A nanobody against SH3 domain-binding glutamic acid-rich-like protein

An isoleucine stands out among the glutamines and lysines of one helix in the metazoan SH3 domain-binding glutamic acid-rich-like protein. Together with neighbouring strands and loops, this helix forms the site considered here. The binder is a nanobody of 113 residues, numbered sequentially along its chain rather than by an antibody scheme.

Target sequence: MSGKIVLYFSSASGNQEIKKQQIKIQQVLDGKKIPYTILDISSDADLRTKMRELMDDEKALPPQIFNGDQYCGNFQRFEEAIEEETLEQFLKLE

Starting nanobody: QVQLQESGGGLVQPGGSLRLSCAASGTSIGSILVGWYRQAPGKERELVASIFGDGSTYYAESVEGRFTISRDNVKNTLYLQMNSLKPEDTAMYYCRDMQTQSWGQGTQVTVSS

Co-folded model of the target and the binder:
């Protein structure tokens, strides 16, 4: 019974790299059968504010990965966790 | 409550084409993130194509140039046009509302000579 994985996401980003990163995260989580919720900050500015407040970073951009309200990391940290085979530790799922 | 129902699968020869449909209810297909996944025997489900709320699209490398995702907001239906089909495209194809993480029942596509 771990926390709930949350992906802060933007469906309307003009940055194609952000869209690719978001899809890559979903592909990995789906493939490993890790349940998660998506929160789309492009449809709700309160979600963007919450994401930035939880990470204490007023300039943060999606994608950002959380376990509940606990910040796990951005896409770069997610990729590093995959390469190091530490994804469950990164997601705080132990 | 979101409900998704796929149709249009079948048996087709290599090089052939199929068009899959996914009828949605309980949500507007044009205002959500939706996609097509597939699962070949003995393999994990993989994302094939998705369409974002702003209309932009994403394709897996293995299908780019051959498959086209589209939607019809009037019919509230998501489509996957599959051209130049190959035996490795054989799989159960699923429609998914990627925001609510709802899945359809799946429709089988079999590409065999």
């Amino acid at each position: 019974m771990s926390g709930k994985i949350v992906l802060y996401f933007s469906s309307a980003s003009g940055n194609q790299e952000i869209k690719k990163q978001q899809i890559k995260i979903q592909q990995v989580l789906d493939g490993k059968k890790i349940p998660y919720t998506i929160l789309d900050i492009s449809s709700d500015a309160d979600l963007r504010t919450k994401m930035r407040e939880l990470m204490d970073d007023e300039k943060a951009l999606p994608p950002q990965i959380f376990n509940g309200d606990q910040y796990c990391g951005n896409f770069q940290r997610f990729e590093e966790a995959i390469e190091e085979e530490t994804l469950e530790q990164f997601l705080k799922l132990e | 409550q979101v409900q998704l129902q796929e149709s249009g699968g079948g048996l087709v020869q290599p090089g052939g084409s199929l068009r899959l449909s996914c009828a949605a209810s309980g949500t507007s297909i044009g205002s959500i993130l939706v996609g097509w996944y597939r699962q070949a025997p003995g393999k994990e489900r993989e994302l094939v194509a998705s369409i974002f709320g702003d209309g932009s699209t994403y394709y897996a490398e293995s299908v780019e140039g051959r498959f086209t995702i589209s939607r019809d907001n009037v019919k509230n239906t998501l489509y996957l046009q599959m051209n130049s089909l190959k035996p490795e495209d054989t799989a159960m194809y699923y429609c998914r509302d990627m925001q609510t993480q709802s899945w359809g029942q799946g429709t089988q596509v079999t590409v065999s000579s």

All structures are computed, and changes in binding reflect a model's assessment of each interface rather than a measurement. Each mutant is made from, and compared with, the best design so far. Initially this is the starting nanobody, which the model cannot place on the target with confidence.

The first mutant, F52Y/D54Y in CDR2, is predicted to diminish binding. It adds a hydroxyl to one ring and replaces a carboxylate with another ring, but the binder's placement remains uncertain, so no contact explains the decline.

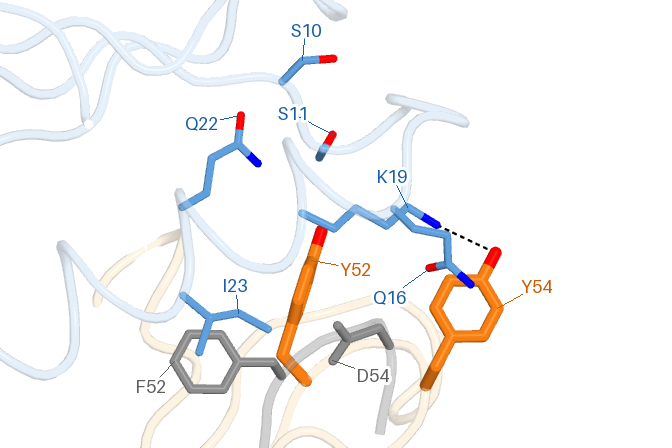
F52Y/D54Y near target S11, K19, Q22 and I23, with the old binder laid onto the new pose; in the close-ups, old side chains are gray, new ones orange and target residues blue. In every panel, a dashed line is a polar contact in that particular model; the discussion ignores those that don't recur across predictions.

G53T/D54Y, also in CDR2, scores below the starting design. Threonine restricts a flexible glycine position while the same negative charge is removed, and again no reliable complex emerges.

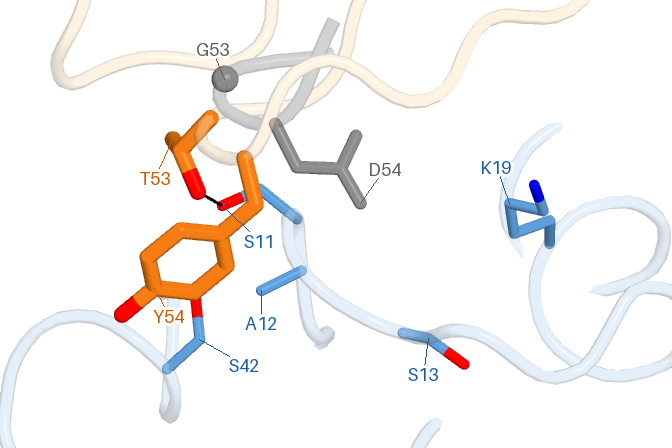
G53T/D54Y with target S11, A12, S13 and K19.

With Y58H/Q101N, predicted binding is reduced. A smaller, more polar ring in CDR2 and a shorter amide in CDR3 leave the binding mode unresolved.

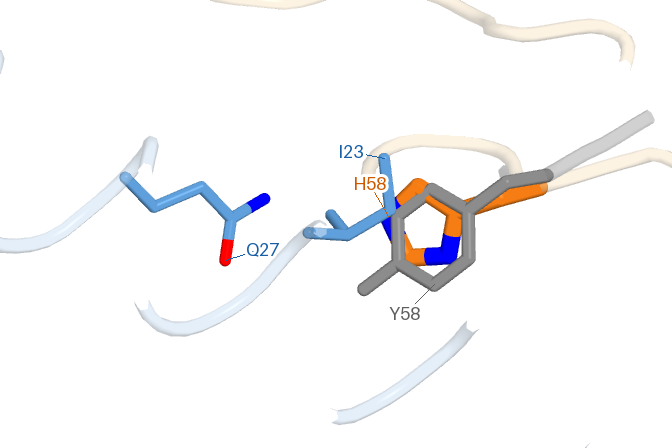
Y58H beside target I23 and Q27.

The CDR2 mutant D54P/Y58F is predicted to bind more weakly. Proline stiffens the loop and phenylalanine lacks the tyrosine hydroxyl, but without a dependable structure neither can be blamed.

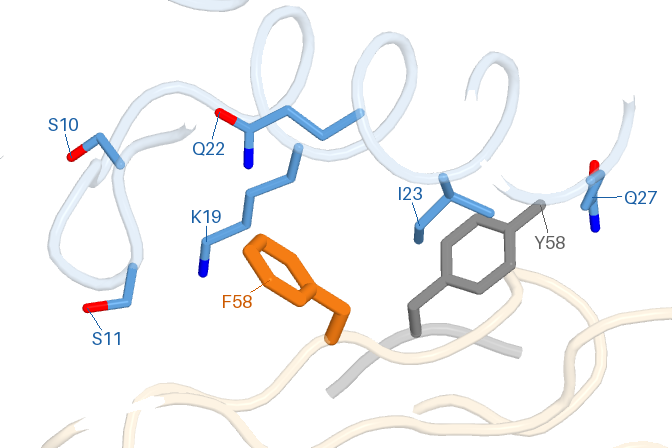
Y58F with target K19, Q22, I23 and Q27.

Y58I/M98Y leaves predicted binding essentially unchanged. Contacts can now be described: I58 in CDR2 rests against target K19 and K20, and Y98 in CDR3 against target Q26 and I38. This packing brings no clear advantage, and the starting design is retained.

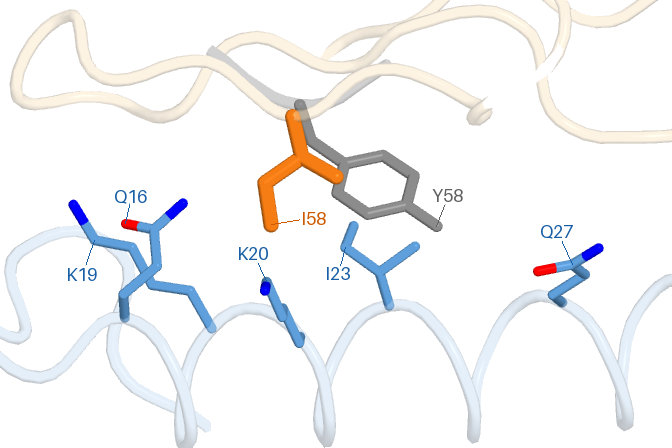
Y58I with target K19, K20 and I23.

F52Y/S56Y in CDR2 is predicted to boost binding greatly. The binder now takes a defined position, with Y52 lying against target S11, K19 and I23 and hydrogen bonding to Q22 and the backbone of K19. Tyrosine plausibly suits this spot because its ring covers nonpolar carbon while its hydroxyl reaches polar partners. Binder Y56 adds packing against target Q16 and K19. Since F52Y brought no gain alongside D54Y, its partner mutation evidently matters. Both mutations are carried forward.

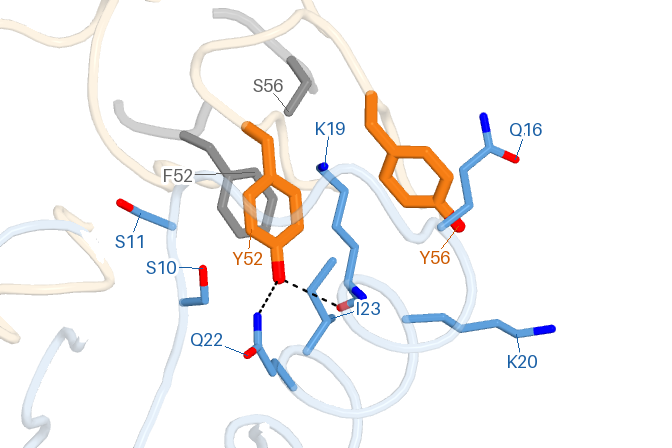
F52Y/S56Y with target S11, Q16, K19, Q22 and I23.

Y56Q/R96M scores far below this new best design. It removes the CDR2 ring that covered target Q16 and K19, along with the CDR3 arginine that formed a salt bridge with target D30, and the binder is no longer placed reliably. Methionine cannot replace that charge pairing, although either mutation could be responsible.

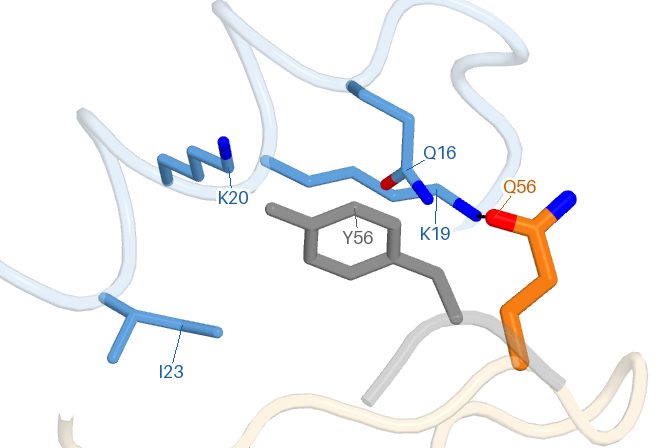
Y56Q near target Q16 and K19.

For S28N/Y56G, predicted binding is improved. Position 28 in CDR1 has no persistent target contact before or after, and G56 only grazes target K19, so the ring at 56 appears dispensable. Elsewhere, binder Y58 gains a hydrogen bond to target Q27, while binder Y37 loses one to target D30. Glycine may let CDR2 settle more comfortably, but the contacts do not clearly account for the gain. This becomes the best design so far.

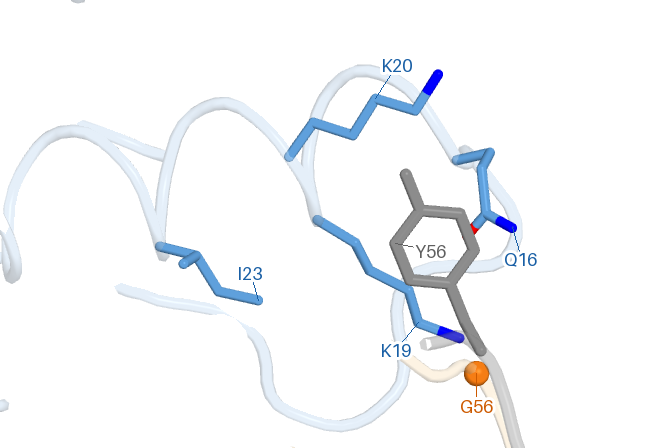
Y56G near target Q16, K19 and K20.

Y52V/D54Q in CDR2 is predicted to diminish binding sharply. Valine lacks both the reach and the hydroxyl of Y52, and glutamine cannot keep the salt bridge between binder D54 and target K19. No trustworthy pose remains, perhaps because both holds on that lysine are removed together.

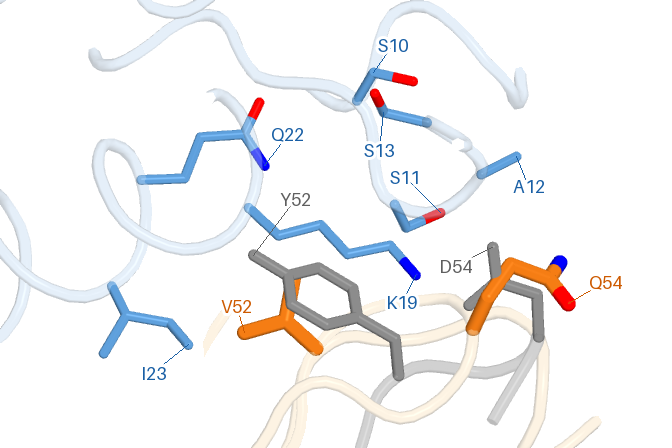
Y52V/D54Q with target S11, K19, Q22 and I23.

The CDR3 mutant M98F/Q99V is predicted to bind much more weakly. Previously, the backbone of M98 hydrogen bonded to target Q26, while Q99 lay against target F9 and hydrogen bonded to D40. Afterwards the complex is uncertain. Valine cannot bond to the aspartate, and the rigid phenylalanine may disturb the loop.

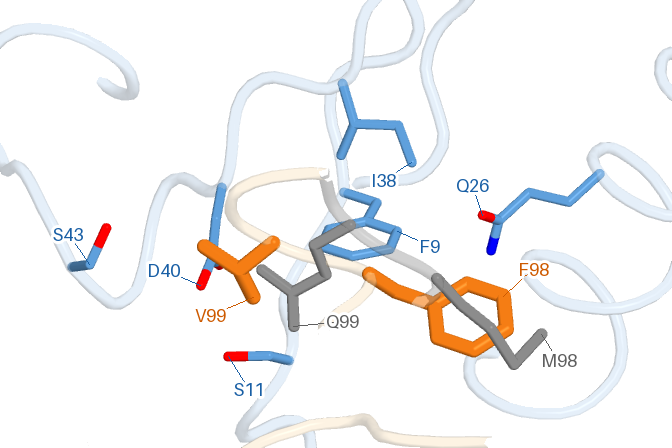
M98F/Q99V with target F9, Q26, I38 and D40.

With Y52F/M98V, predicted binding is greatly reduced. F52 still meets target K19 and I23, but loses the tyrosine's hydrogen bonds and its packing against F9 and S11. V98 trades a backbone hydrogen bond to target Q26 for packing against Q26, Y36 and I38. Binder I32 and Y37 gain contacts, while L33 and Q99 leave target F9 and Q99 loses its bond to D40. The result fits a role for the Y52 hydroxyl, though V98 may also drive the rearrangement.

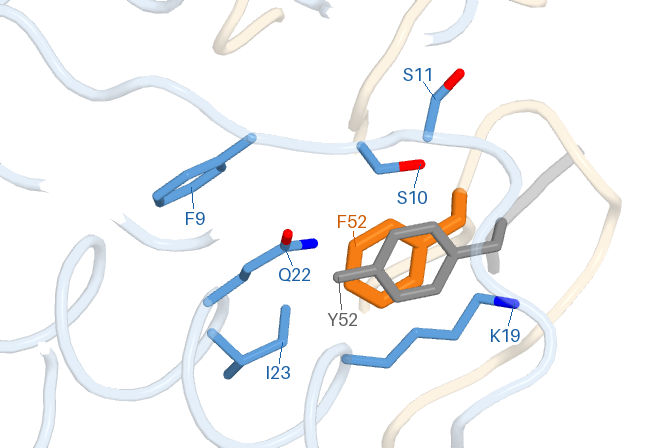
Y52F with target F9, K19, Q22 and I23.

G53T/Y58I in CDR2 is predicted to bind more tightly. Where G53 only brushed target S11, T53 packs against it and hydrogen bonds to its backbone through both main chain and side chain. I58 keeps the contact with target I23, a natural partner for an aliphatic side chain, but gives up the bond to Q27. Neither mutation gave a gain in its earlier pairing, so their value may depend on a loop that is already seated. Both are carried forward.

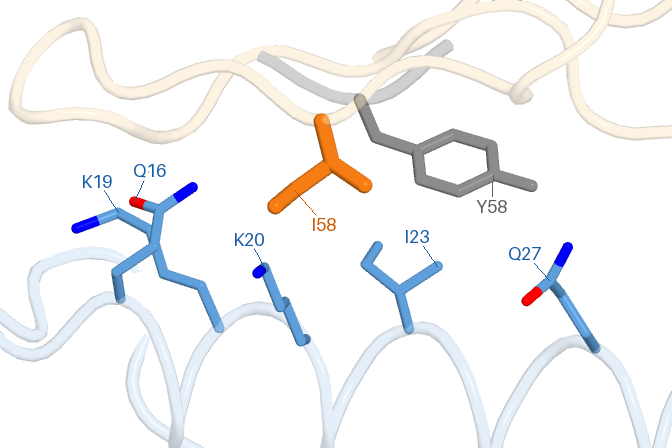
Y58I with target K19, I23 and Q27.

G56S/R96E scores far below the best design so far. It restores serine in CDR2 and puts a negative charge where binder R96 paired with target D30, and the model no longer finds a convincing placement. Repulsion between the carboxylates is a likely contributor, though the serine may share the blame.

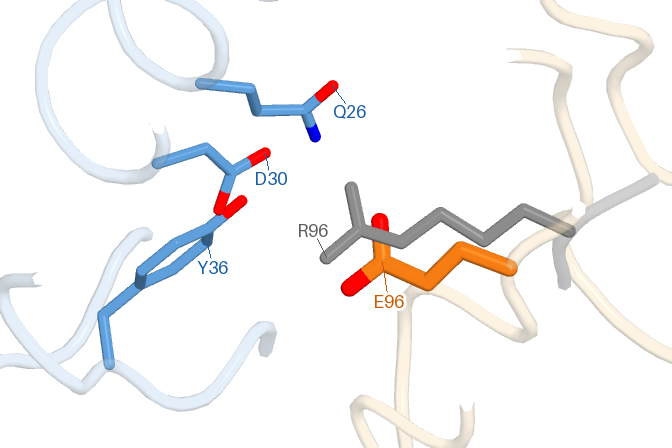
R96E with target Q26, D30 and Y36.

Y52W/Q101V is predicted to diminish binding substantially. W52 covers the same target residues as tyrosine, S11, K19 and I23, but makes none of its hydrogen bonds. In CDR3, V101 abandons the packing and backbone hydrogen bond that Q101 made with target Y36. Binder T53 also stops packing against target S11, while binder T57 gains a backbone bond to target Q16. Hydrophobic bulk seems a poor substitute for these polar contacts.

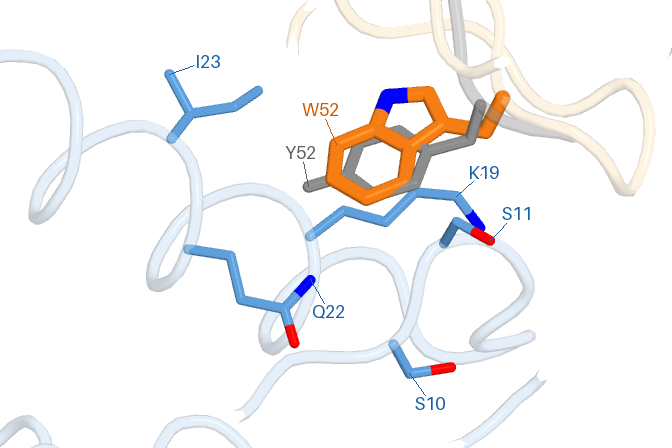
Y52W with target S11, K19, Q22 and I23.

For Y52R/G56S in CDR2, predicted binding is reduced by a wide margin. The pose becomes unreliable, so the contacts of Y52 and the light touch of G56 on target K19 have no identifiable replacements. Arginine would bring a positive charge close to that lysine, but its effect cannot be separated from the serine's.

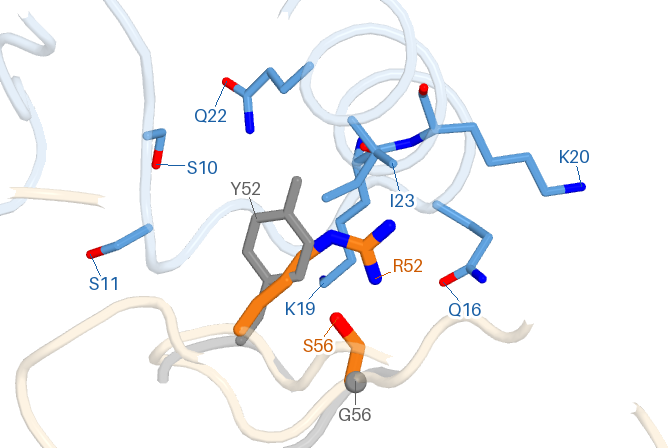
Y52R/G56S laid onto the earlier design's pose, with target Q16, K19, Q22 and I23.

S31A/Q99I scores about level with the best design so far. Position 31 in CDR1 stays at the fringe of target S11, while position 99 in CDR3 shifts from target F9 to I38 and D40. Binder M98 gains packing against target Q26, and binder L33 loses it against F9. These exchanges appear to balance, and the mutations are not kept.

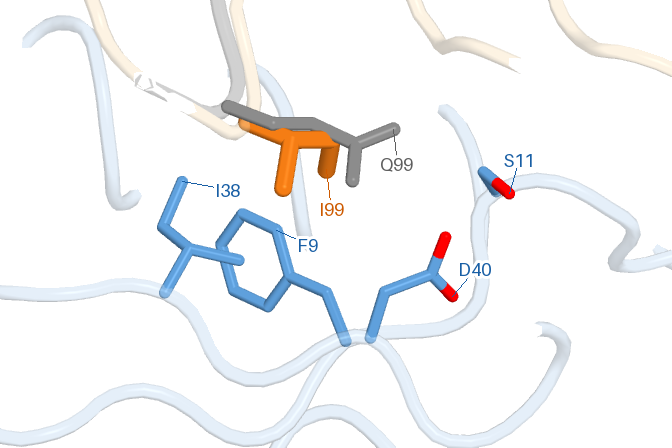
Q99I with target F9, I38 and D40.

N28T/Q99S is predicted to bind far more weakly. Position 28 still has no lasting target contact, whereas S99 only skims target F9, S11, I38 and D40. Binder Q101 gains a hydrogen bond to target Y36 and packing against I38, without making up the deficit. Serine may be too small to fill the space at 99, although an indirect effect of T28 is possible.

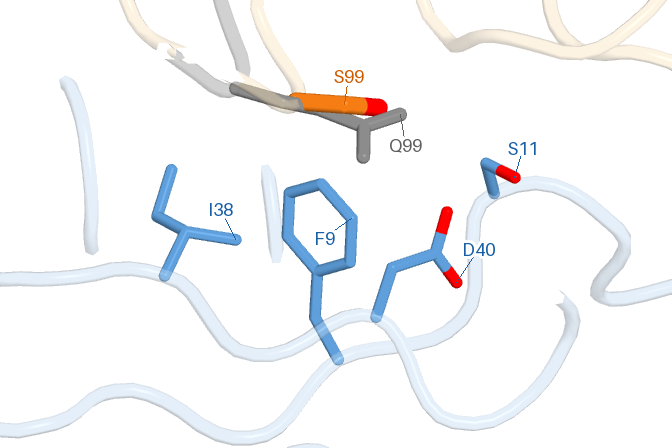
Q99S with target F9, S11, I38 and D40.

L33N/G56S scores far below the best design so far. Binder L33 in CDR1 had bridged target F9 and I23, a nonpolar patch ill suited to an amide, and the mutant has no well-defined placement. Every mutant carrying G56S has lost its pose, however, so the asparagine cannot be singled out.

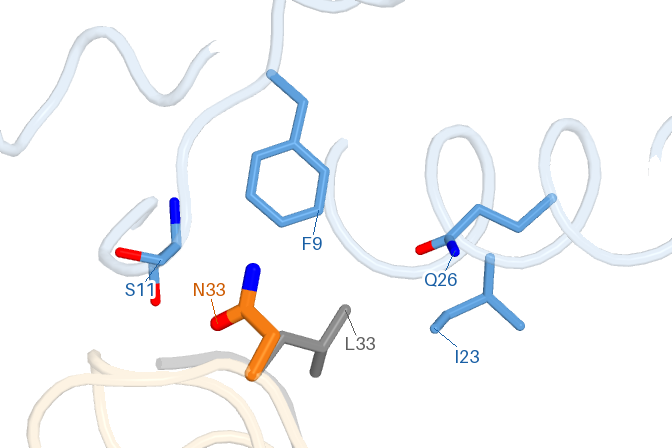
L33N laid onto the earlier design's pose, with target F9 and I23.

L33I/S50L is predicted to diminish binding. I33 keeps target F9 and reaches S11 but leaves I23, which L50 in CDR2 now covers more fully than serine did. Binder T53 meanwhile loses its packing and main-chain hydrogen bond with target S11, suggesting that the reshaped side chains nudge CDR2 out of register.

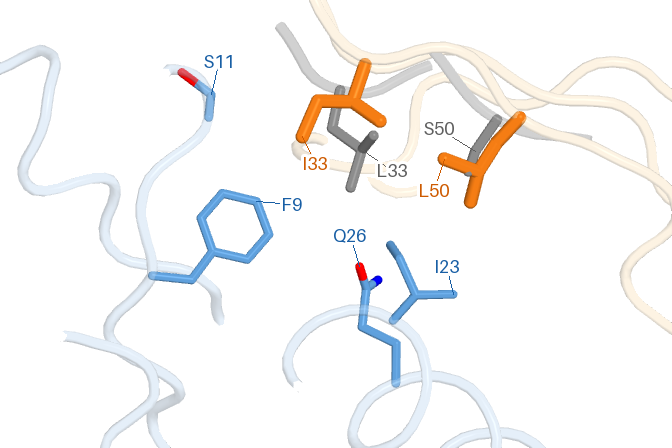
L33I/S50L with target F9, S11 and I23.

The best design overall is the one obtained with G53T/Y58I. It differs from the start by S28N/F52Y/G53T/S56G/Y58I, scores far above it and has a confidently predicted interface.

Final nanobody: QVQLQESGGGLVQPGGSLRLSCAASGTNIGSILVGWYRQAPGKERELVASIYTDGGTIYAESVEGRFTISRDNVKNTLYLQMNSLKPEDTAMYYCRDMQTQSWGQGTQVTVSS

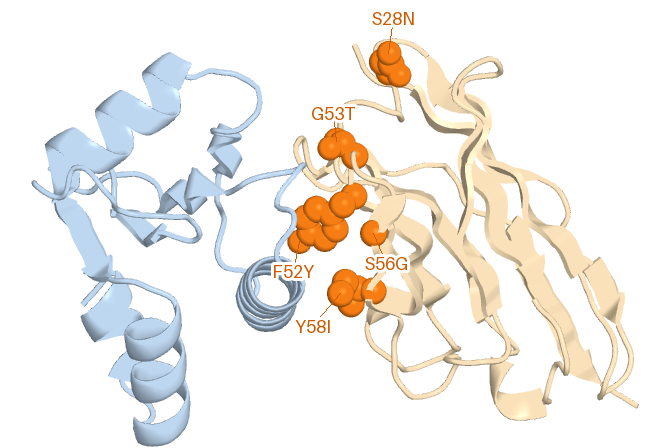
The final complex, with the target pale blue, the binder pale orange and side chains that differ from the start as orange spheres.

Because the mutations came in pairs, the preferences at individual positions remain inferences. The predictions favor a binder that covers target I23 with nonpolar side chains, here L33, I58 and framework L47, with L33 also reaching target F9. They most consistently favor tyrosine at binder position 52, which combines packing with hydrogen bonds to target Q22 and the K19 backbone. Beside it, they favor threonine at 53 against the target S11 backbone and glycine at 56.

Around this centre, the modelled interface pairs opposite charges: binder D54 with target K19, R96 with target D30, and framework E44 with target K33, the last untested by mutation. In CDR3, the backbone at 98 bonds to target Q26, glutamine at 101 engages target Y36, and position 99 accepts glutamine or isoleucine against the target's strands. The predictions disfavor mutants that replace Y52, remove the charge at 54 or 96, return serine to 56, shorten the side chain at 99 to serine or valine, or trade well-placed hydrogen bonds for hydrophobic bulk.